Annotated walk-through: nanobody designs against a HicB family protein

The target is a HicB family protein from Devosiaceae.
Target sequence: MDSYLARFQPDGDGYLVTFPDIPEAITGGRTLSEALANAQDGLEVALLTYAGDGRPLPTPSPRPAEGGSFRRISVPAAIVAKLAFIDAFRASGMTQVALAAKLGKGETEVRRMLDPYHKTKLPTIEAGLRALGKRLVVRVEEAA
Starting nanobody, numbered sequentially along the chain: EVQLVESGGGLVQAGGSLRLSCVASGIISSDSAMAWYRQPPGNERDWVATIVRSYTVYADSVKGRFTVSRDNAKNTLYLQMNSLEPEDTATYYCWDQDNFIWGQGTLVTVSS

Here is the predicted structure of the unmutated complex.
């Protein structure tokens, strides 16, 4: 879950941007560059809000729907890692107290790790995932 | 934390006009993406218009009739609705895309 389809439709001199998998994320821009930046910001906010509301993240469509101009918008790696940790914790059935004990951390620190809106450093996310029996794998690919 | 309160709904005859307001509590950046949605009776919530900074986009069904704008000094989003049609009857919701927060809605009824 590291990218989502965005539909870029002409709208006067600019673009209307919609996400088929995220109906709430509608944006646009006067130029393609502006529309892309706004799409990135909208996607990030939408995913963090789903997590904050305890809602399952929308499943990314693997291929474009019929017609239109589509681009895949990447989720920033830091956000992917954070969301993966929160998801693993919620699926584990572990309590925050138990995770705090396992990590040797205070409960307030674990609460921050689980807060979608709190920026958690990558080593801390890795430690959290490891305590949940998960291993974080990072790949670097050509940007196209 | 941000809360959104819509107002300005009511009963209006076809061809008439209404202006909806959405007042945000707390501080909202002038760069915030904000939107109007509507839910007709017995139907799903439909997108109406979005404003991102100064750029606006509209659903085809309202282009040329509706105008979204905002007054950042008052933390207020507006929807000017002209040439209203009975099909515009719905509960109208304000949406803060950046904080993913809905207002409670204001009802607009357009009579023929």
């Amino acid at each position: 879950m590291d990218s989502y389809l965005a539909r870029f439709q002409p709208d006067g001199d600019g673009y209307l941007v919609t996400f088929p998998d995220i109906p709430e994320a509608i944006t646009g821009g006067r130029t393609l560059s502006e529309a892309l930046a706004n799409a990135q910001d909208g996607l990030e906010v939408a995913l963090l809000t789903y997590a904050g509301d305890g809602r399952p993240l929308p499943t990314p469509s693997p291929r474009p729907a019929e017609g239109g101009s589509f681009r895949r918008i990447s989720v920033p790696a830091a956000i992917v890692a954070k969301l993966a940790f929160i998801d693993a914790f919620r699926a584990s059935g572990m309590t925050q107290v138990a995770l705090a004990a396992k990590l040797g951390k205070g409960e307030t620190e674990v609460r921050r790790m689980l807060d979608p809106y709190h920026k958690t450093k990558l080593p801390t996310i890795e430690a959290g995932l490891r305590a949940l029996g998960k291993r974080l794998v990072v790949r670097v690919e050509e940007a196209a | 934390e941000v809360q959104l309160v819509e107002s300005g709904g009511g009963l209006v005859q076809a061809g008439g006009s209404l202006r909806l307001s959405c007042v945000a509590s707390g501080i909202i950046s002038s760069d915030s993406a904000m939107a109007w949605y509507r839910q007709p009776p017995g139907n799903e919530r439909d997108w109406v218009a979005t404003i991102v900074r100064s750029y606006t986009v509209y659903a085809d069904s309202v282009k040329g009739r509706f105008t979204v704008s905002r007054d950042n000094a008052k933390n207020t989003l507006y929807l000017q609705m002209n040439s209203l049609e009975p099909e515009d009857t719905a509960t109208y919701y304000c949406w803060d895309q950046d904080n993913f927060i809905w207002g409670q809605g204001t009802l607009v009824t357009v009579s023929s």
Every structure and every binding effect described here is a computed prediction; nothing has been measured in a laboratory.

The first candidate carries three substitutions in the binder: V52N and Y55E in CDR2, and F100Y in CDR3. Predicted binding is weaker, so the starting design remains the incumbent. In that design, Val52 rests against the target's Thr27. Tyr55 hydrogen-bonds to Asp11 and to the backbone of Asp11 and Tyr15, and also lies against target residues Gly14, Gly28, Gly29 and Arg30. Phe100 sits among Glu24, Ala46, Thr49 and Tyr50 of the target. The model gives no reliable placement for any of the three new side chains. One likely contributor is charge, since Glu55 would bring a negative group close to the target's Asp11, but the three effects cannot be separated.

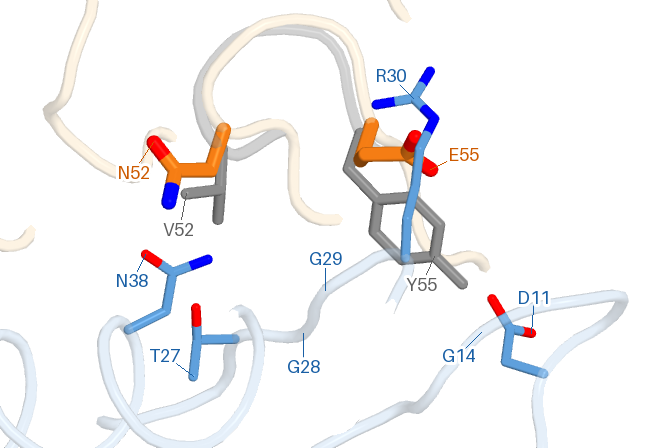
Y55E and V52N laid onto the earlier design's pose, with the old side chains in gray, the new ones in orange and target residues including Asp11, Thr27 and Arg30 in blue. Only one of the repeated predictions is pictured each time, with dashes for its possible hydrogen bonds; the discussion ignores those that don't recur across predictions.

The next candidate combines R53L and S54R in CDR2 with Q97L in CDR3. The set is predicted to be deleterious, and the incumbent stays. Before the change, binder Arg53 makes only slight contact with the target's Asn38, while Ser54 hydrogen-bonds to the target's Arg30. Gln97 lies loosely near Glu24, Ala25, Ile26, Thr27, Gly42 and Val45 of the target. None of the replacements can be placed with confidence. Arg54 would probably face like charge at the target's Arg30, though this group of changes does not show which one matters most.

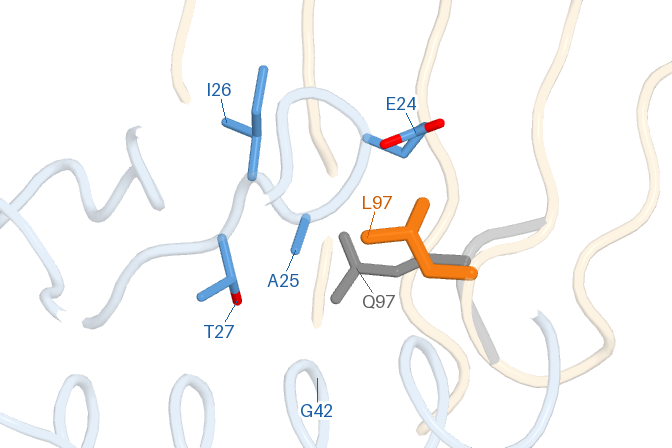
Q97L laid onto the earlier design's pose, near target residues Glu24, Ala25, Ile26, Thr27 and Gly42.

Another candidate places T50R, R53L and V57L together in CDR2. Predicted binding is reduced, and the starting design is kept. Thr50 has only light contact with the target's Ile26 and Thr27, and Val57 sits against Asp11 and Leu16 of the target. The contacts of the new side chains are not resolved. A plausible reason is that Arg50 sets a long, charged group beside the hydrophobic Ile26, but R53L and V57L may contribute as well.

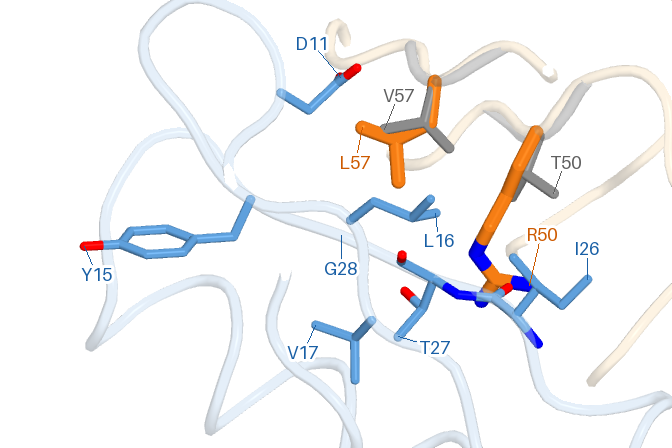
V57L and T50R laid onto the earlier design's pose, with target residues including Asp11, Leu16, Ile26 and Thr27.

A single substitution, Y55N, comes next, again in CDR2. It is predicted to weaken binding, and the incumbent is unchanged. Here the effect belongs to one position. Tyr55 offers both hydrogen bonds at Asp11 and Tyr15 and a broad ring against the target's Gly14, Gly28, Gly29 and Arg30. Asn55 is polar but much smaller and has no ring, which probably costs it much of that surface. Its own contacts cannot be modelled reliably.

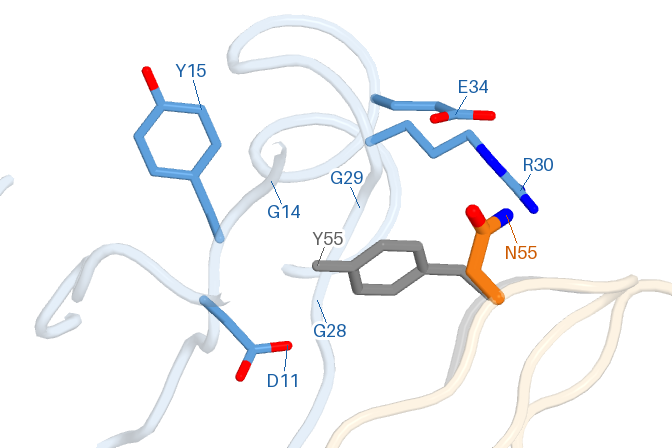
Y55N laid onto the earlier design's pose, with target residues including Asp11, Gly14, Tyr15 and Arg30.

The following candidate pairs two neighbors in CDR2, R53Y and S54D. Binding is predicted to be weaker, so the pair is not carried forward. Arg53 had little contact to lose at the target's Asn38, and Ser54 had its hydrogen bond to the target's Arg30. On charge alone, Asp54 might be expected to suit Arg30. With neither new side chain placed confidently, the contacts do not explain the result.

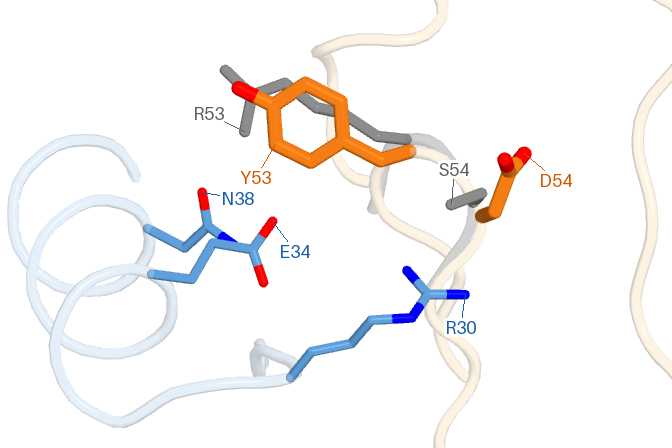
R53Y and S54D laid onto the earlier design's pose, near target residues Arg30, Glu34 and Asn38.

Now CDR3 alone is altered, with Q97D, N99Q and F100H. The combination is predicted to be deleterious, and the starting design stays in place. Gln97 lies near a stretch of the target that includes Glu24 and Ile26, Asn99 lightly meets Val45 and Thr49, and Phe100 fills a site formed by Glu24, Ala46, Thr49 and Tyr50. No dependable contacts are available for the replacements. Asp97 may be repelled by the target's Glu24, but the other two changes could matter just as much.

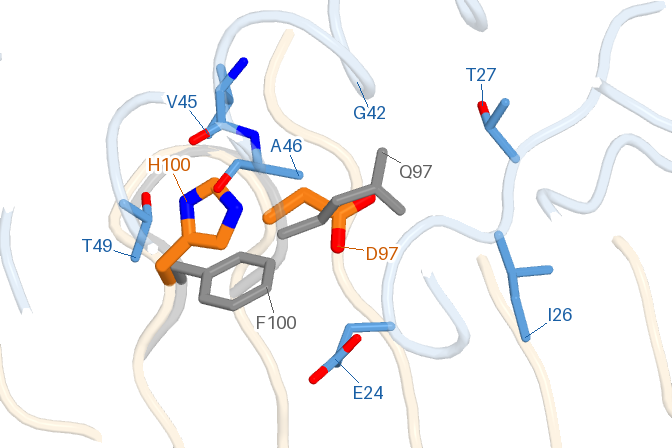
F100H and Q97D laid onto the earlier design's pose, with target residues including Glu24, Ile26, Ala46 and Thr49.

T50I is tried by itself in CDR2. Predicted binding is far stronger, and this design becomes the incumbent. Where Thr50 only grazed the target's Ile26 and Thr27, Ile50 rests firmly against Leu16, Ile26 and Thr27. The likely reason is that a larger, greasy side chain suits the hydrophobic Leu16 and Ile26. Nearby, binder Ala33 gains contact with Thr27 and Tyr37 with Ile26. Tyr55 loses its hydrogen bond to Asp11 itself but keeps those to the backbone of Asp11 and Tyr15.

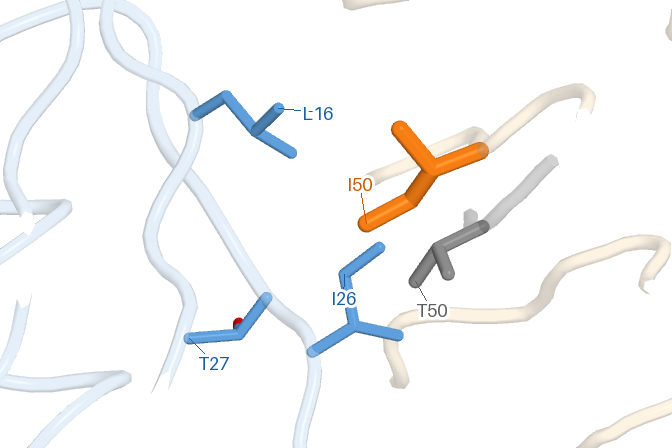
T50I beside target residues Leu16, Ile26 and Thr27.

From this design, a candidate changes I50F and Y55T in CDR2 and D98M in CDR3. Predicted binding is much weaker, and the Ile50 design is retained. The exchange puts at risk the contacts of Ile50 with Leu16, Ile26 and Thr27, and those of Tyr55 with Asp11, Gly14, Tyr15, Gly29 and Arg30. Asp98 only brushed the target's Val45. None of the new side chains has a reliable position. Thr55 lacks the aromatic surface of Tyr55, a probable part of the loss, although Phe50 and Met98 cannot be cleared.

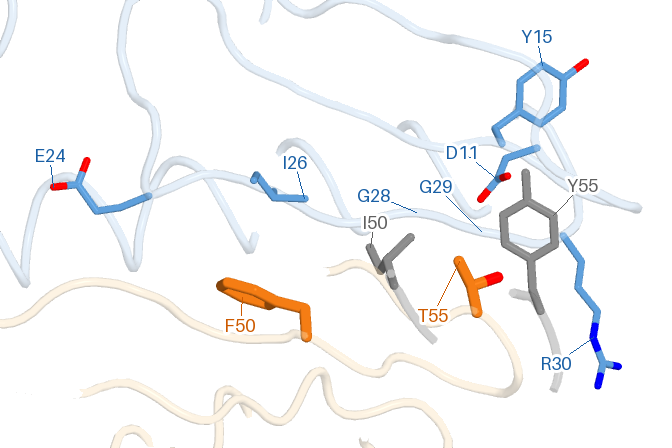
Y55T and I50F with target residues including Asp11, Tyr15, Ile26 and Arg30.

Y55F then isolates the role of one hydroxyl group. Predicted binding is essentially unchanged, and the incumbent keeps its Tyr55. The hydrogen bonds to the backbone of the target's Asp11 and Tyr15 disappear. Phe55 still lies against Gly14, Tyr15, Gly29 and Arg30, and it also reaches Gly28. This suggests that the aromatic ring matters more here than the hydroxyl.

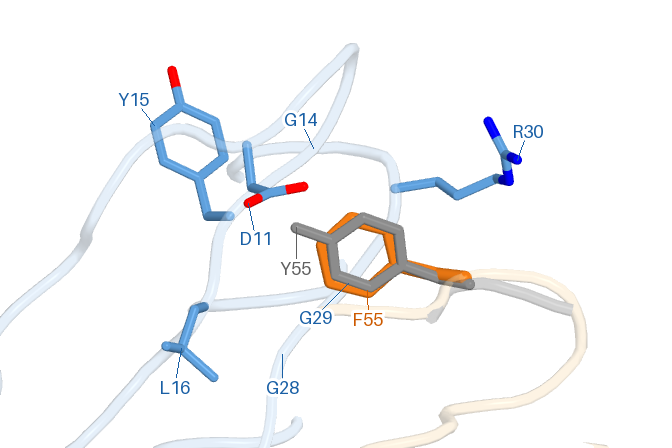
Y55F near target residues including Asp11, Gly14, Tyr15, Gly28 and Arg30.

In CDR3, F100Y is made alone. It is predicted to weaken binding greatly, and the incumbent stands. Phe100 now touches Glu24, Ala25, Ala46, Thr49 and Tyr50 of the target. Tyr100 keeps the ring and adds a hydroxyl, yet its contacts cannot be assigned. The extra size and polarity may be poorly tolerated in this setting.

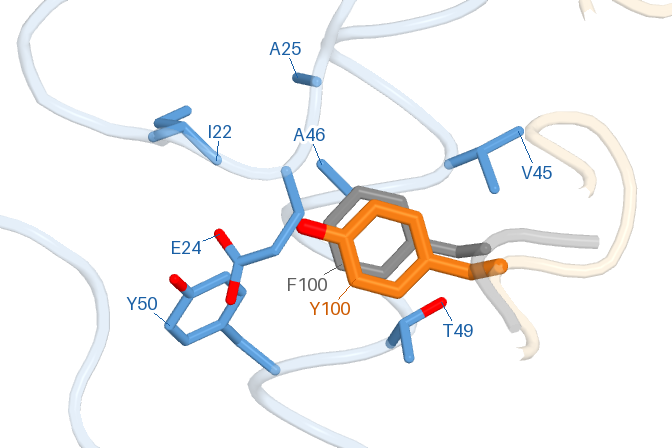
F100Y with target residues including Glu24, Ala25, Ala46, Thr49 and Tyr50.

The next candidate joins Y55W in CDR2 to D98R in CDR3. Binding is predicted to be reduced, and neither change is adopted. Trp55 retains a hydrogen bond to the backbone of Asp11 and adds contact with the target's Leu16 and Gly28, while Arg98 lies only lightly near Asp41 and Val45. Meanwhile, Ile50 loses its contacts with Leu16 and Thr27, and Gln97 trades a hydrogen bond to the backbone of Ile26 for one to Thr27. The bulk of Trp55 may disturb its surroundings, but D98R could also be responsible.

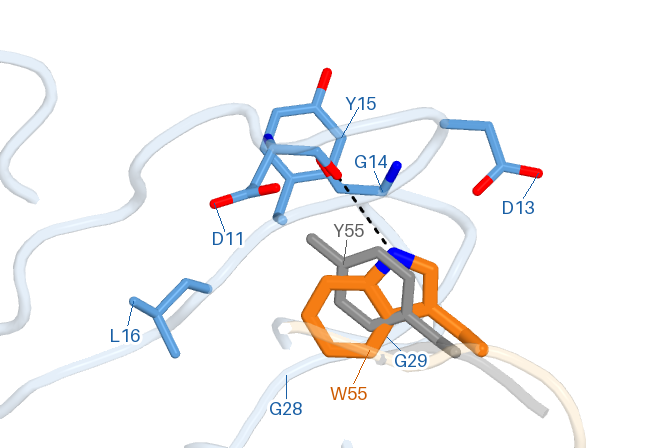
Y55W with target residues including Asp11, Gly14, Tyr15, Leu16 and Gly28.

D31T in CDR1 is now combined with Y55F. Predicted binding is improved, and both substitutions enter the incumbent. Phe55 makes the same ring contacts as before, with Gly14, Tyr15, Gly28, Gly29 and Arg30. Neither Asp31 nor Thr31 has a steady contact with the target, and the model even loses Ser54's hydrogen bond to Arg30 and binder Lys63's salt bridge with Asp11. Because Y55F alone was neutral, D31T seems to be needed for the gain, alone or in combination, but the contacts do not show why.

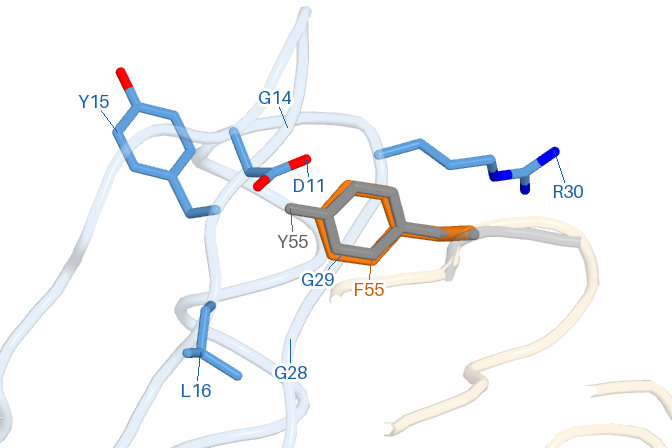
Y55F, drawn with target residues including Asp11, Gly14, Tyr15, Gly29 and Arg30.

A further CDR2 set contains I50T, F55R and V57I. Predicted binding is far weaker, so the incumbent with Ile50, Phe55 and Val57 remains. Those three residues contact, in turn, Leu16, Ile26 and Thr27; the Gly14 to Arg30 surface; and Asp11 with Leu16. No replacement is placed with confidence. Arg55 would bring positive charge toward the target's Arg30, a likely penalty, while Thr50 gives up hydrophobic surface. Their separate shares are unknown.

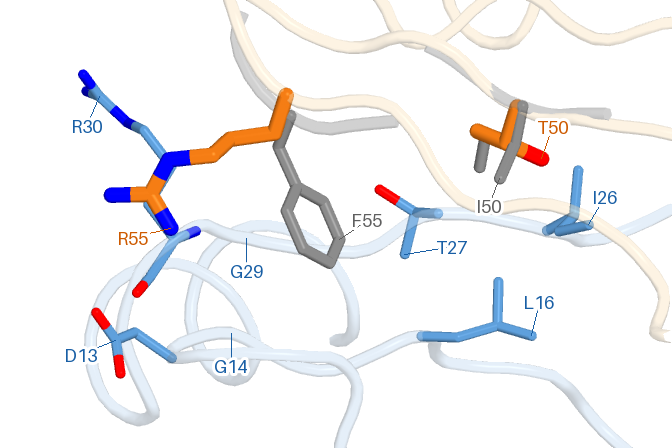
F55R and I50T laid onto the earlier design's pose, with target residues including Gly14, Leu16, Ile26 and Arg30.

W95N and Q97R are made together in CDR3. The pair is predicted to be strongly deleterious and is not kept. Trp95 lies against the target's Glu24 and hydrogen-bonds to its backbone, while Gln97 hydrogen-bonds to the backbone of Ile26 and Gly42. The model cannot settle either new side chain. Asn95 is much smaller than Trp95 and probably covers less of the target, but Arg97 may be equally costly.

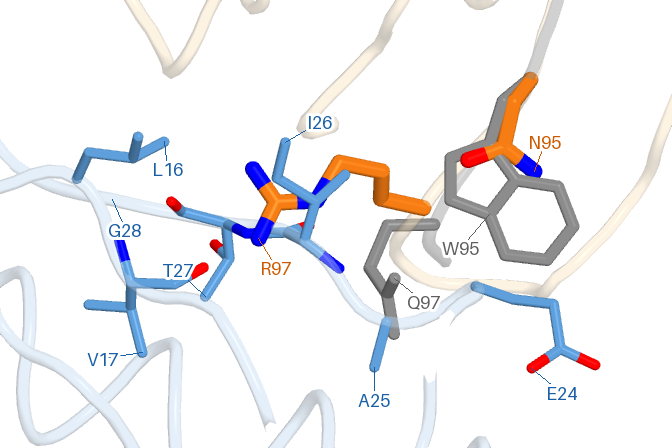
Q97R and W95N laid onto the earlier design's pose, with target residues including Glu24, Ala25, Ile26 and Thr27.

In CDR2, I50L is paired with V52T. Predicted binding is about the same, and the incumbent is left as it was. Leu50 preserves the contacts with Leu16, Ile26 and Thr27, as might be expected from a side chain of similar size and greasiness. Thr52 makes only weak contact with the target's Gly28 and Glu34, where Val52 had rested against Gly28. Ser54 gains a hydrogen bond to Glu34 and Lys63 regains its salt bridge with Asp11, but Tyr37 loses contact with Ile26.

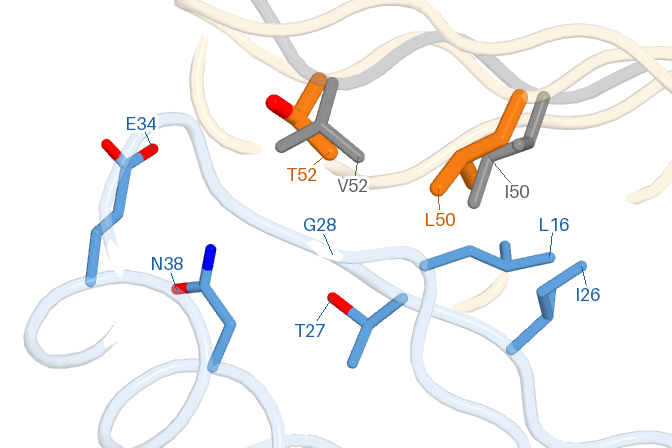
I50L and V52T near target residues including Leu16, Ile26, Thr27, Gly28 and Glu34.

V57M is a lone substitution in CDR2. It is predicted to weaken binding greatly, and Val57 stays. Met57 still contacts the target's Asp11 and Leu16 and even adds Gln9, so the contact list does not account for the size of the drop. Its longer side chain may simply be too large for this position.

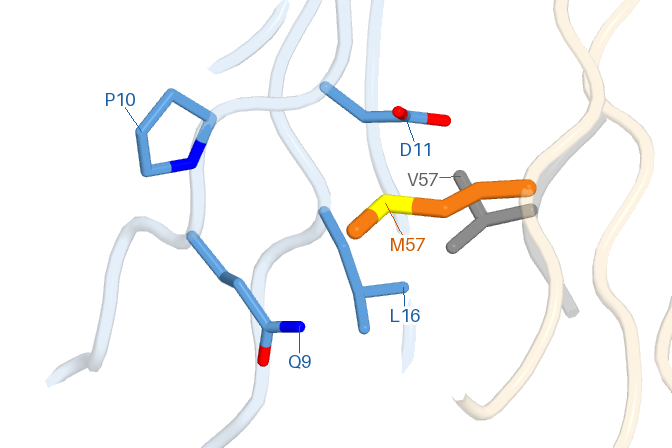
V57M with target residues Gln9, Pro10, Asp11 and Leu16.

The next candidate makes I50V and V57A in CDR2 and N99L in CDR3. Predicted binding is stronger, and all three substitutions are carried forward. Val50 keeps only the contact with Ile26, while Ala57 still meets Asp11 and Leu16. Val52 now touches Thr27, Phe55 reaches Leu16, and Lys63 forms a salt bridge with Asp11. Leu99 has no steady contact with the target. The smaller side chains at 50 and 57 may let their neighbors settle closer, but no variant separates the three effects.

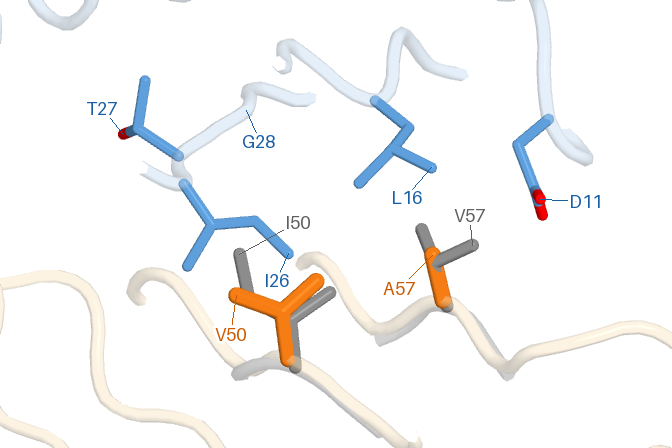
I50V and V57A with target residues Asp11, Leu16, Ile26, Thr27 and Gly28.

That candidate is the overall best design, with predicted binding far stronger than that of the starting nanobody.
Final nanobody: EVQLVESGGGLVQAGGSLRLSCVASGIISSTSAMAWYRQPPGNERDWVAVIVRSFTAYADSVKGRFTVSRDNAKNTLYLQMNSLEPEDTATYYCWDQDLFIWGQGTLVTVSS

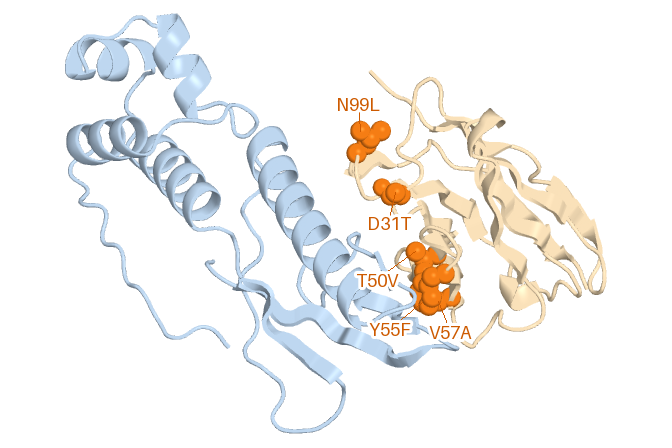
The whole final complex, with the target in pale blue, the nanobody in pale orange and the side chains that differ from the start as orange spheres.

What the predictions favor for this target is a mostly hydrophobic CDR2 surface flanked by an aromatic CDR3. Position 50 does best with a medium-sized greasy side chain. Isoleucine gives a large gain over threonine, and leucine and valine appear in sets that hold or improve predicted binding; arginine and phenylalanine appear only in sets that lose it. Position 55 favors a flat aromatic ring over the target's glycines. Phenylalanine matches tyrosine, asparagine is worse, and the sets with glutamate, threonine or arginine also fail. Tryptophan remains uncertain because it was tested only alongside D98R.

Position 57 seems to want a small side chain facing Asp11 and Leu16. Methionine is clearly unfavorable, alanine belongs to an improved set, and leucine and isoleucine belong to losing ones. At position 100, phenylalanine is the side chain to keep, since even an added hydroxyl is predicted to be costly. Trp95 and Gln97 are also best kept, with less certainty, because their replacements were never tested singly. Lys63 offers a positive partner for the target's Asp11, though it was never varied.

The gains involving Thr31 and Leu99 are reasons to retain them, not proof of direct contact. Above all, the predictions advise against placing charge or excess bulk where the target presents Leu16 and Ile26, and against giving up the aromatic rings at 55 and 100.